# Designing an antibody Fv against an Arsenophonus tail fiber assembly protein

This site on a tail fiber assembly protein from unclassified Arsenophonus poses a mixed chemical problem. A binder must cover a loop where hydrophobic side chains alternate with acidic ones, while also fitting a largely polar helix alongside. All structures and outcomes here are computed, and none is measured.

Target: MLDHRGKTVYDTNNRASCTVDYLGEIKTGFTLLAPSTQFDKRDGKKWVTDNQAVKADQINNANQTKLQLIDEAQSKITLLDRKVRLGMATNSEKTALRAWEMYSVKLNNIDTTTALDIEWPKKPH

Starting Fv: VH: EVQLVESGAEVKKPGSSVKVSCKASGGNFDVYAYSWVRQAPGQGLEWMGGILVMNDTTNYAQKFQGRVTITADRSTSTVYMELSGLRSEDTAVYYCARGSIFKPFSDLYLWGRGTLVTVSS VL: QSVLTQPPSASGTPGQRVTISCSGSSSNIESNFVYWYQQLPGTAPKLLIYRNSFRPSGVPDRFSGSKSGTSASLAISGLRSEDEADYYCATWDSSLNGLVFGGGTKLTVL

This is the structural model for those sequences.
Amino acid sequence: MLDHRGKTVYDTNNRASCTVDYLGEIKTGFTLLAPSTQFDKRDGKKWVTDNQAVKADQINNANQTKLQLIDEAQSKITLLDRKVRLGMATNSEKTALRAWEMYSVKLNNIDTTTALDIEWPKKPH
Amino acid sequence: EVQLVESGAEVKKPGSSVKVSCKASGGNFDVYAYSWVRQAPGQGLEWMGGILVMNDTTNYAQKFQGRVTITADRSTSTVYMELSGLRSEDTAVYYCARGSIFKPFSDLYLWGRGTLVTVSS
Amino acid sequence: QSVLTQPPSASGTPGQRVTISCSGSSSNIESNFVYWYQQLPGTAPKLLIYRNSFRPSGVPDRFSGSKSGTSASLAISGLRSEDEADYYCATWDSSLNGLVFGGGTKLTVL
């Protein structure tokens, strides 16, 4: 009688792992073979990495970073712009406003489809 | 173009320490991670550790834990590596490398020219 | 002793296809992305292949990477004299919690 108890098995549909707690053959729909990545799909008897899914995830992460940096820049611009419109900004604050505006424009122009070596612009201070 | 420039070559005595710098030009220094990789003469590459600059998170290879310290100075866009308790087998070229923000300690896509540290009595 | 095993040397003639193997384990190659670095004589390493099979901008498509199980392979087609270099595989090792390199393969173009 086969004894796989205590071994980790992987659901061939969703890659979720669990521990074998029964005797005999591994249940249908599970494998002892670990997937290489979260983007692996089952191709009959083996895991195959979905390179399109890997690329899409890289682009999505880059876009999330871009949005976070744009949101930060907009917060700085909103505050500084208010000070300038009310005549309450120092010369340093007027310079900072222009620097943040330029930074925001550079961020919007970033092509995130390259994914590996994105050159993020230097943040003002 | 972004470049990584390490400090100049050094000659050190056994038992001392060395601190090597790596200045990054251009870009948003804070969002990246930087690694130190060394290569003894005629030998292969060896990852020593790295730092994620945004939150000063360090990760050291187990072989160097307790001897290596990696720090970053955001005001000068410079990463430092200090190796203590030097031995002759620490003679190597030391490289700094920048990782992507997605796999910061694996996607080492930009490398400095390296700097030679020689440990001799 | 490198965590990842590579042949110490490989050779070919111009125009040939050469493969370089990299053997690891379940804690590294099997569970993590594999990278390849090229080191020309007297220079710093250069990223050649990332995340198993992707090429950075500027790397010709005659360089290709693959992985299966605990092994990875770099293939160089249309071999040229400028390909003469040391080649290193690398991957994250989950048990060591760090980046590990193979011992390197010296490629000679005859």
């Amino acid at each position: 009688m086969l004894d796989h108890r205590g071994k980790t098995v992987y659901d061939t549909n969703n890659r979720a792992s669990c521990t074998v707690d029964y005797l005999g053959e591994i249940k249908t729909g599970f494998t002892l073979l670990a997937p290489s990545t979260q983007f692996d799909k089952r191709d009959g008897k083996k895991w195959v990495t979905d390179n399109q899914a890997v690329k899409a995830d890289q682009i999505n992460n880059a876009n999330q970073t871009k949005l976070q940096l744009i949101d930060e820049a907009q917060s700085k611009i909103t505050l500084l712009d208010r000070k300038v419109r009310l005549g309450m900004a120092t010369n340093s604050e007027k310079t900072a406003l222009r620097a943040w505006e330029m930074y925001s424009v550079k961020l919007n122009n970033i092509d995130t489809t390259t994914a590996l070596d994105i050159e993020w612009p230097k943040k003002p201070h | 173009e972004v470049q990584l420039v390490e400090s100049g070559a050094e000659v050190k005595k056994p038992g001392s320490s060395v601190k090597v710098s790596c200045k990054a030009s251009g870009g948003n220094f804070d969002v990246y991670a930087y690694s130190w990789v060394r290569q003894a003469p005629g030998q292969g590459l060896e990852w020593m550790g790295g730092i994620l600059v945004m939150n000063d998170t360090t990760n050291y290879a187990q072989k160097f834990q307790g001897r290596v310290t990696i720090t970053a100075d955001r005001s000068t866009s410079t990463v430092y590596m200090e190796l203590s308790g030097l031995r002759s087998e620490d003679t190597a070229v030391y490289y700094c490398a920048r990782g992507s923000i997605f796999k910061p300690f694996s996607d080492l896509y930009l490398w400095g020219r390296g700097t030679l540290v020689t440990v001799s009595s | 002793q490198s965590v990842l095993t590579q042949p110490p040397s490989a050779s070919g003639t111009p125009g040939q296809r050469v493969t370089i193997s990299c053997s690891g384990s379940s804690s590294n190659i099997e569970s993590n992305f594999v990278y390849w670095y090229q080191q020309l004589p007297g220079t710093a390493p250069k990223l050649l292949i990332y995340r198993n099979s992707f090429r950075p901008s500027g790397v010709p498509d005659r360089f290709s990477g693959s992985k299966s199980g605990t092994s990875a392979s770099l293939a160089i087609s249309g071999l040229r004299s400028e390909d003469e270099a040391d080649y290193y595989c690398a991957t994250w090792d989950s048990s060591l919690n760090g980046l590990v390199f193979g011992g390197g393969t010296k490629l000679t173009v005859l």

Numbering runs sequentially along each chain, without an antibody scheme. Binder residues are marked heavy or light, and all others belong to the target. Each round edits the reference, the best design so far, and edits carry forward only where stated.

## 1. Heavy F102N and D107E

With heavy F102N and D107E installed, the Fv is predicted to bind about equally well. In CDR-H3, heavy Phe102 rests against Asn61, Ala62 and Ala115, whereas asparagine meets Gln58 and hydrogen-bonds to its backbone. Heavy Glu107 keeps the aspartate's contact with Leu116, which heavy Ser100 leaves. The new bond may offset the lost packing.

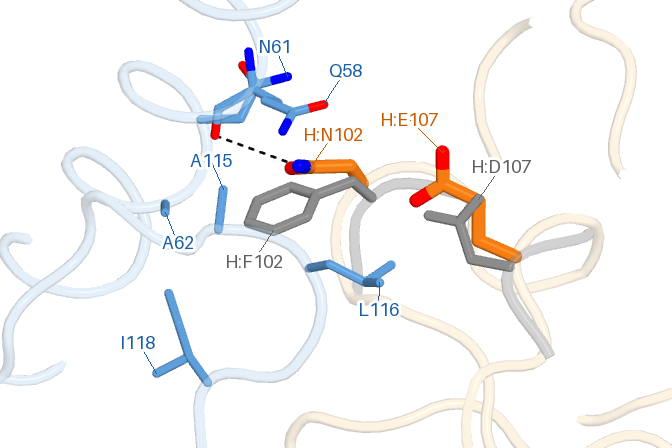
Heavy F102N and D107E, old side chains gray and new ones orange, near target Gln58, Asn61 and Leu116 in blue. Only one of the repeated predictions is pictured each time, with dashes for its possible hydrogen bonds; the text counts only contacts that most of the models share.

## 2. Heavy R98K

Introduced into the reference, heavy R98K produces a predicted loss in binding. Heavy Arg98 in CDR-H3 forms a salt bridge with Glu119, and the lysine variant cannot be placed reliably. Since the charge is conserved, arginine's reach or hydrogen-bonding geometry probably matters.

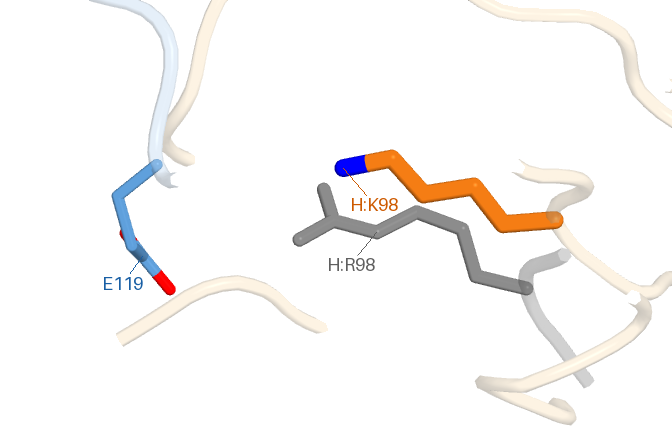
Heavy R98K beside target Glu119.

## 3. Light F33L

The light F33L variant is expected to bind far less strongly. Light Phe33 in CDR-L1 lies against Thr37 and Val54, and with leucine no dependable complex emerges. A branched aliphatic group apparently cannot replace the flat ring.

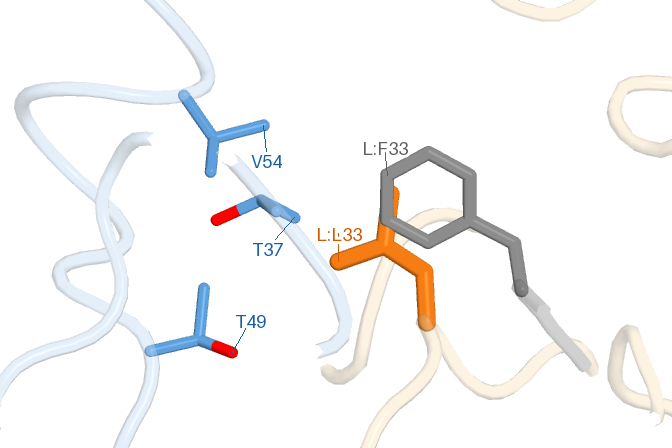
Light F33L with target Thr37, Thr49 and Val54.

## 4. Heavy Y32F

There is reason to expect that heavy Y32F makes binding much weaker. Heavy Tyr32 in CDR-H1 leans on Trp120 and hydrogen-bonds to the backbone of Ile118 and Trp120. Phenylalanine lacks only the hydroxyl, yet leaves the binding geometry uncertain, suggesting that backbone bonding anchors this loop.

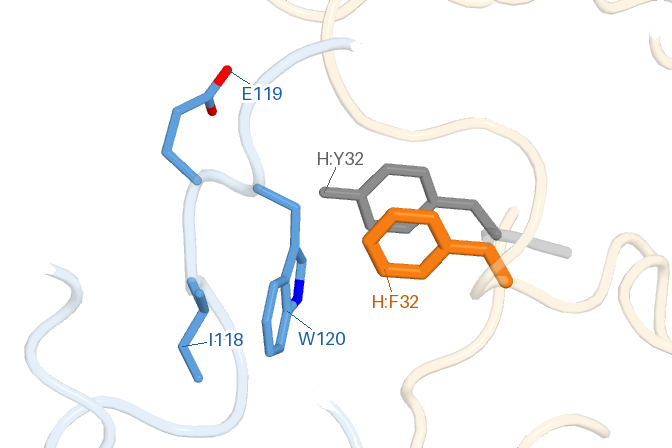
Heavy Y32F with target Ile118, Glu119 and Trp120.

## 5. Heavy F102K

With heavy F102K installed, the Fv is predicted to be a far inferior binder. The ring covering Asn61, Ala62 and Ala115 is gone, and the variant has no trustworthy placement. Burying a charge against this uncharged patch is plausibly costly.

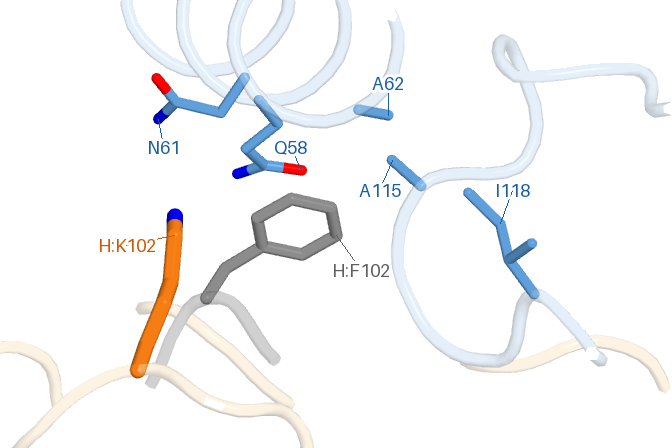
Heavy F102K, laid onto the earlier design's pose, near target Asn61, Ala62 and Ala115.

## 6. Heavy F102Y and light E30G

Together, heavy F102Y and light E30G produce a large predicted gain in binding, and both enter the reference. Heavy Tyr102 trades Ala62 and Ala115 for Asp57 and Gln58, retaining Asn61 and hydrogen-bonding to Asp57. In CDR-L1, light Gly30 only grazes Pro35 and Ser36, giving up the glutamate's backbone bond to Ser36. Heavy Ser100 also loses its packing against Leu116, as does light Arg51 against Gln58. The added hydroxyl may help, but neither edit is tested alone.

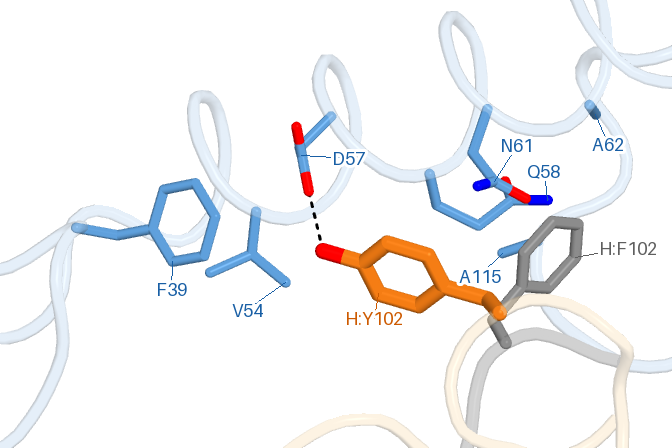
Heavy F102Y among target Asp57, Gln58 and Asn61.

## 7. Heavy Y102F and light F33A

The variant with heavy Y102F and light F33A is expected to bind much less strongly. It lacks both the hydroxyl facing Asp57 and the light-chain ring covering Thr37, Phe39 and Val54, and its position is unresolved. Round 3 suggests that losing this ring could suffice.

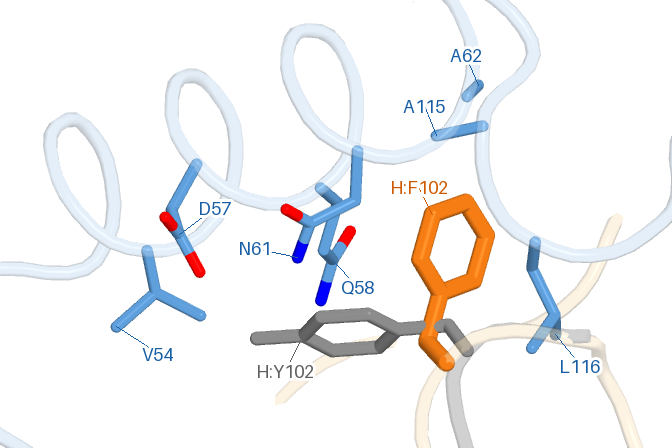
Heavy Y102F near target Asp57, Gln58 and Asn61.

## 8. Heavy Y32R and light G30E

Heavy Y32R with light G30E is expected to make binding neither appreciably stronger nor weaker. Heavy Arg32 loses the tyrosine's hold on Trp120, but still bonds to the Ile118 backbone and adds a salt bridge with Asp117. Light Glu30 merely brushes Ala34, Pro35 and Ser36. Among other shifts, heavy Tyr109 gains a hydrogen bond to Asp117 while heavy Arg98 loses its bridge to Glu119. These exchanges appear to cancel.

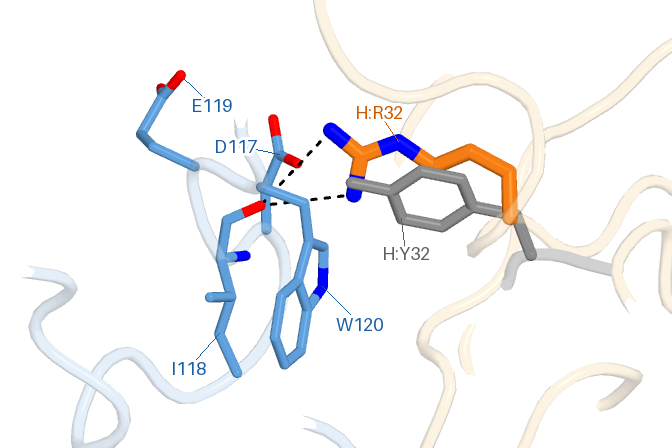
Heavy Y32R with target Asp117, Ile118 and Trp120.

## 9. Heavy I101D and light G30E

With heavy I101D and light G30E installed, the Fv is predicted to be a much poorer binder. Heavy Ile101 in CDR-H3 touches Trp120, while light Gly30 hardly reaches the target. The variant yields no reliable complex. Carboxylate beside the indole is the likelier culprit, since light G30E is tolerated in the pairing of round 8.

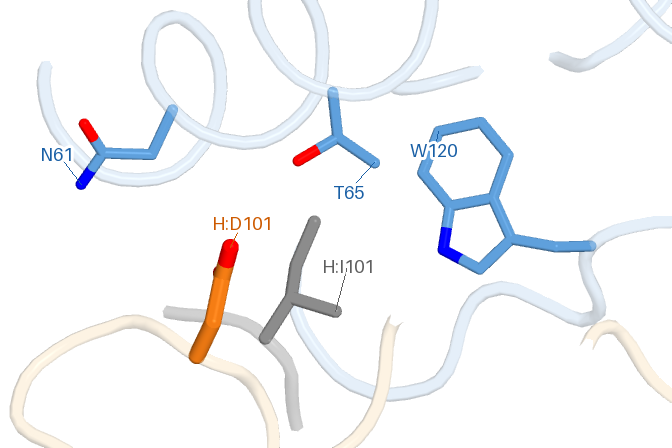
Heavy I101D near target Asn61, Thr65 and Trp120.

## 10. Light F54V

Introduced into the reference, light F54V produces a large computed loss in binding. Light Phe54 in CDR-L2 spans Asn51 and Val54 on the target helix. Valine is probably too short to do so, and the variant finds no convincing fit.

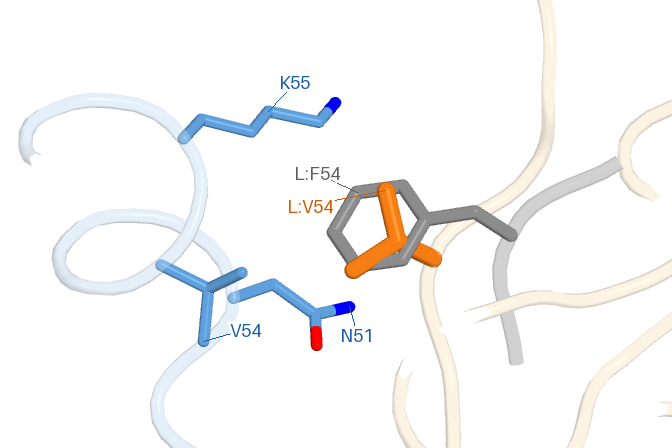
Light F54V beside target Asn51, Val54 and Lys55.

## 11. Heavy S100N

The heavy S100N variant is predicted to bind more strongly and becomes the reference. Heavy Ser100 in CDR-H3 scarcely meets Leu116, whereas the longer asparagine hydrogen-bonds to its backbone, a plausible source of the gain. Nearby, heavy Tyr102 leaves Asp57 for Ala62, heavy Ile101 leaves Trp120, and light Arg51 settles against Gln58 again. The Asp57 bond thus appears dispensable.

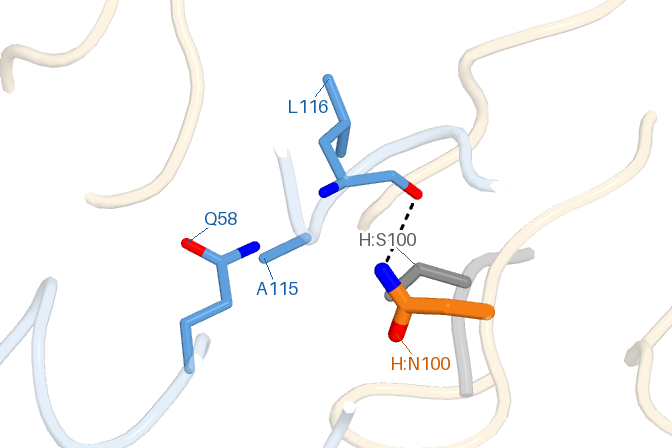
Heavy S100N with target Gln58, Ala115 and Leu116.

## 12. Heavy L108I and light N97K

There is reason to expect that heavy L108I with light N97K makes binding stronger, and both carry forward. Neither position, in CDR-H3 and CDR-L3 respectively, contacts the target consistently before or after. Heavy Tyr102 now meets Ala115 and hydrogen-bonds to its backbone. An indirect effect on loop shape is possible, but the contacts do not establish a cause.

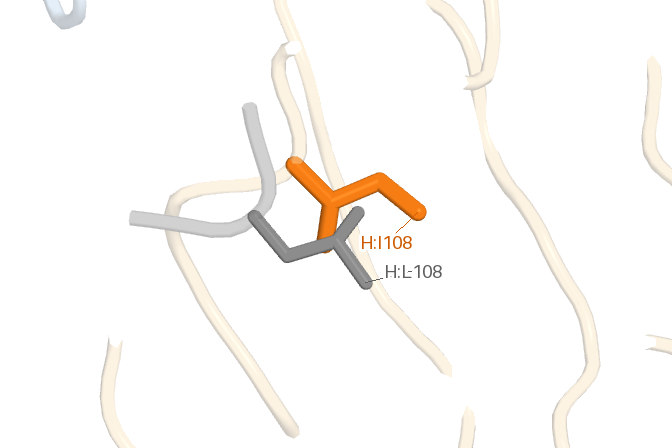
Heavy L108I, with no target residue close enough to draw.

## 13. Heavy N28K and light R51M

With heavy N28K and light R51M installed, the Fv is expected to be a far inferior binder. Heavy Asn28 in CDR-H1 pairs backbone to backbone with Trp120 and nestles against it and Lys123, while light Arg51 in CDR-L2 rests on Gln58. The variant cannot be positioned with confidence. Repulsion from Lys123 or loss of a polar partner for Gln58 could be responsible.

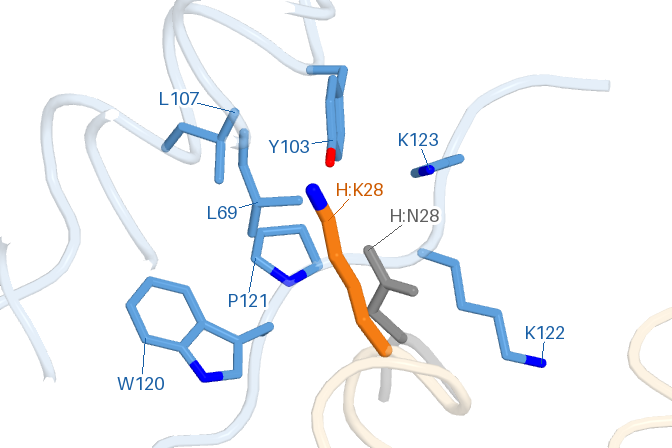
Heavy N28K, laid onto the earlier design's pose, near target Trp120, Pro121 and Lys123.

## 14. Light Y50I and F54W

Together, light Y50I and F54W produce a large predicted loss in binding. In the framework, light Ile50 still touches Leu116. Light Trp54 keeps Val54 and Lys55 but exchanges Asn51 for Gln58 and Ala115. Despite new hydrogen bonds elsewhere to Thr65 and Gln58, heavy Asn100 and heavy Tyr102 lose their bonds to the target backbone. The altered shapes may displace CDR-H3, though neither edit can be singled out.

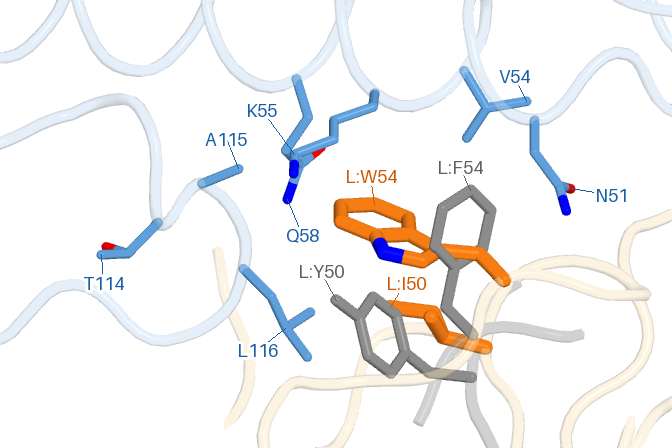
Light F54W and Y50I near target Val54, Lys55, Gln58 and Leu116.

## 15. Light Y50L

The light Y50L variant is predicted to bind much less strongly. Light Tyr50 lies against Leu116, and leucine gives no well-defined complex. Along with round 14, this suggests that Leu116 needs a broad aromatic face here.

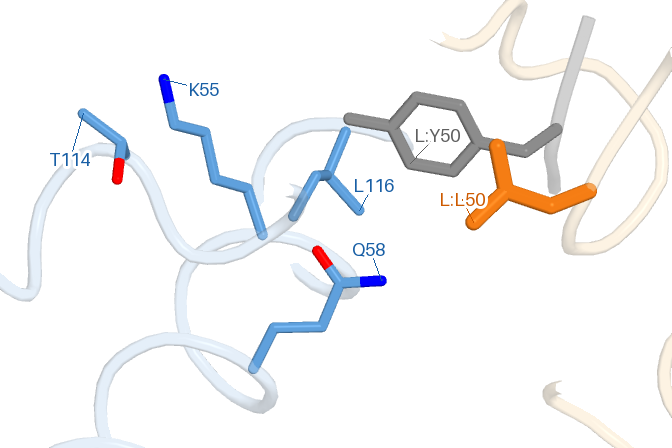
Light Y50L near target Gln58, Thr114 and Leu116.

## 16. Heavy D107A

There is reason to expect that heavy D107A makes binding far weaker. Heavy Asp107 borders Leu116, and the alanine variant's placement is uncertain. That contact alone hardly explains so large a loss, so the carboxylate may also support the shape of CDR-H3.

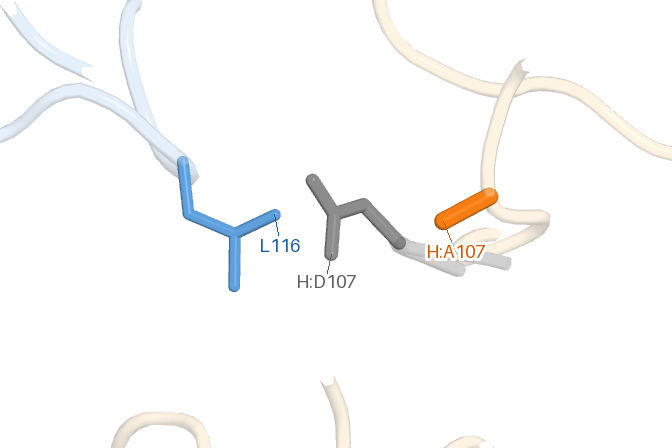
Heavy D107A beside target Leu116.

## What the target wants

The best design comes from round 12 and is predicted to bind far better than the start, although confidence in its modelled interface is moderate. It carries heavy S100N, F102Y and L108I with light E30G and N97K.

Final Fv: VH: EVQLVESGAEVKKPGSSVKVSCKASGGNFDVYAYSWVRQAPGQGLEWMGGILVMNDTTNYAQKFQGRVTITADRSTSTVYMELSGLRSEDTAVYYCARGNIYKPFSDIYLWGRGTLVTVSS VL: QSVLTQPPSASGTPGQRVTISCSGSSSNIGSNFVYWYQQLPGTAPKLLIYRNSFRPSGVPDRFSGSKSGTSASLAISGLRSEDEADYYCATWDSSLKGLVFGGGTKLTVL

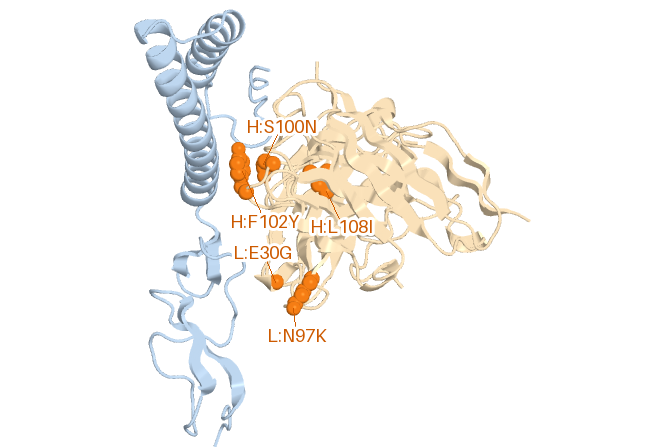
The whole final complex, with the target pale blue, the binder pale orange and side chains that differ from the start as orange spheres.

Along the target loop, the predictions favor hydrogen bonds to the backbone from heavy Asn28, heavy Tyr32, heavy Asn100 and heavy Tyr102, with heavy Arg98 opposite Glu119. They also favor aromatic packing by light Phe33 and light Phe54 around Val54, and by light Tyr50 against Leu116, with an acidic residue at heavy 107. The benefits of heavy F102Y, heavy L108I, light E30G and light N97K rest on paired edits only.

The predictions argue against replacing those light-chain rings with aliphatic groups, removing side-chain hydrogen bonding at heavy 32, or placing lysine at heavy 98 or 102. Less certainly, they disfavor aspartate at heavy 101, lysine at heavy 28 and methionine at light 51.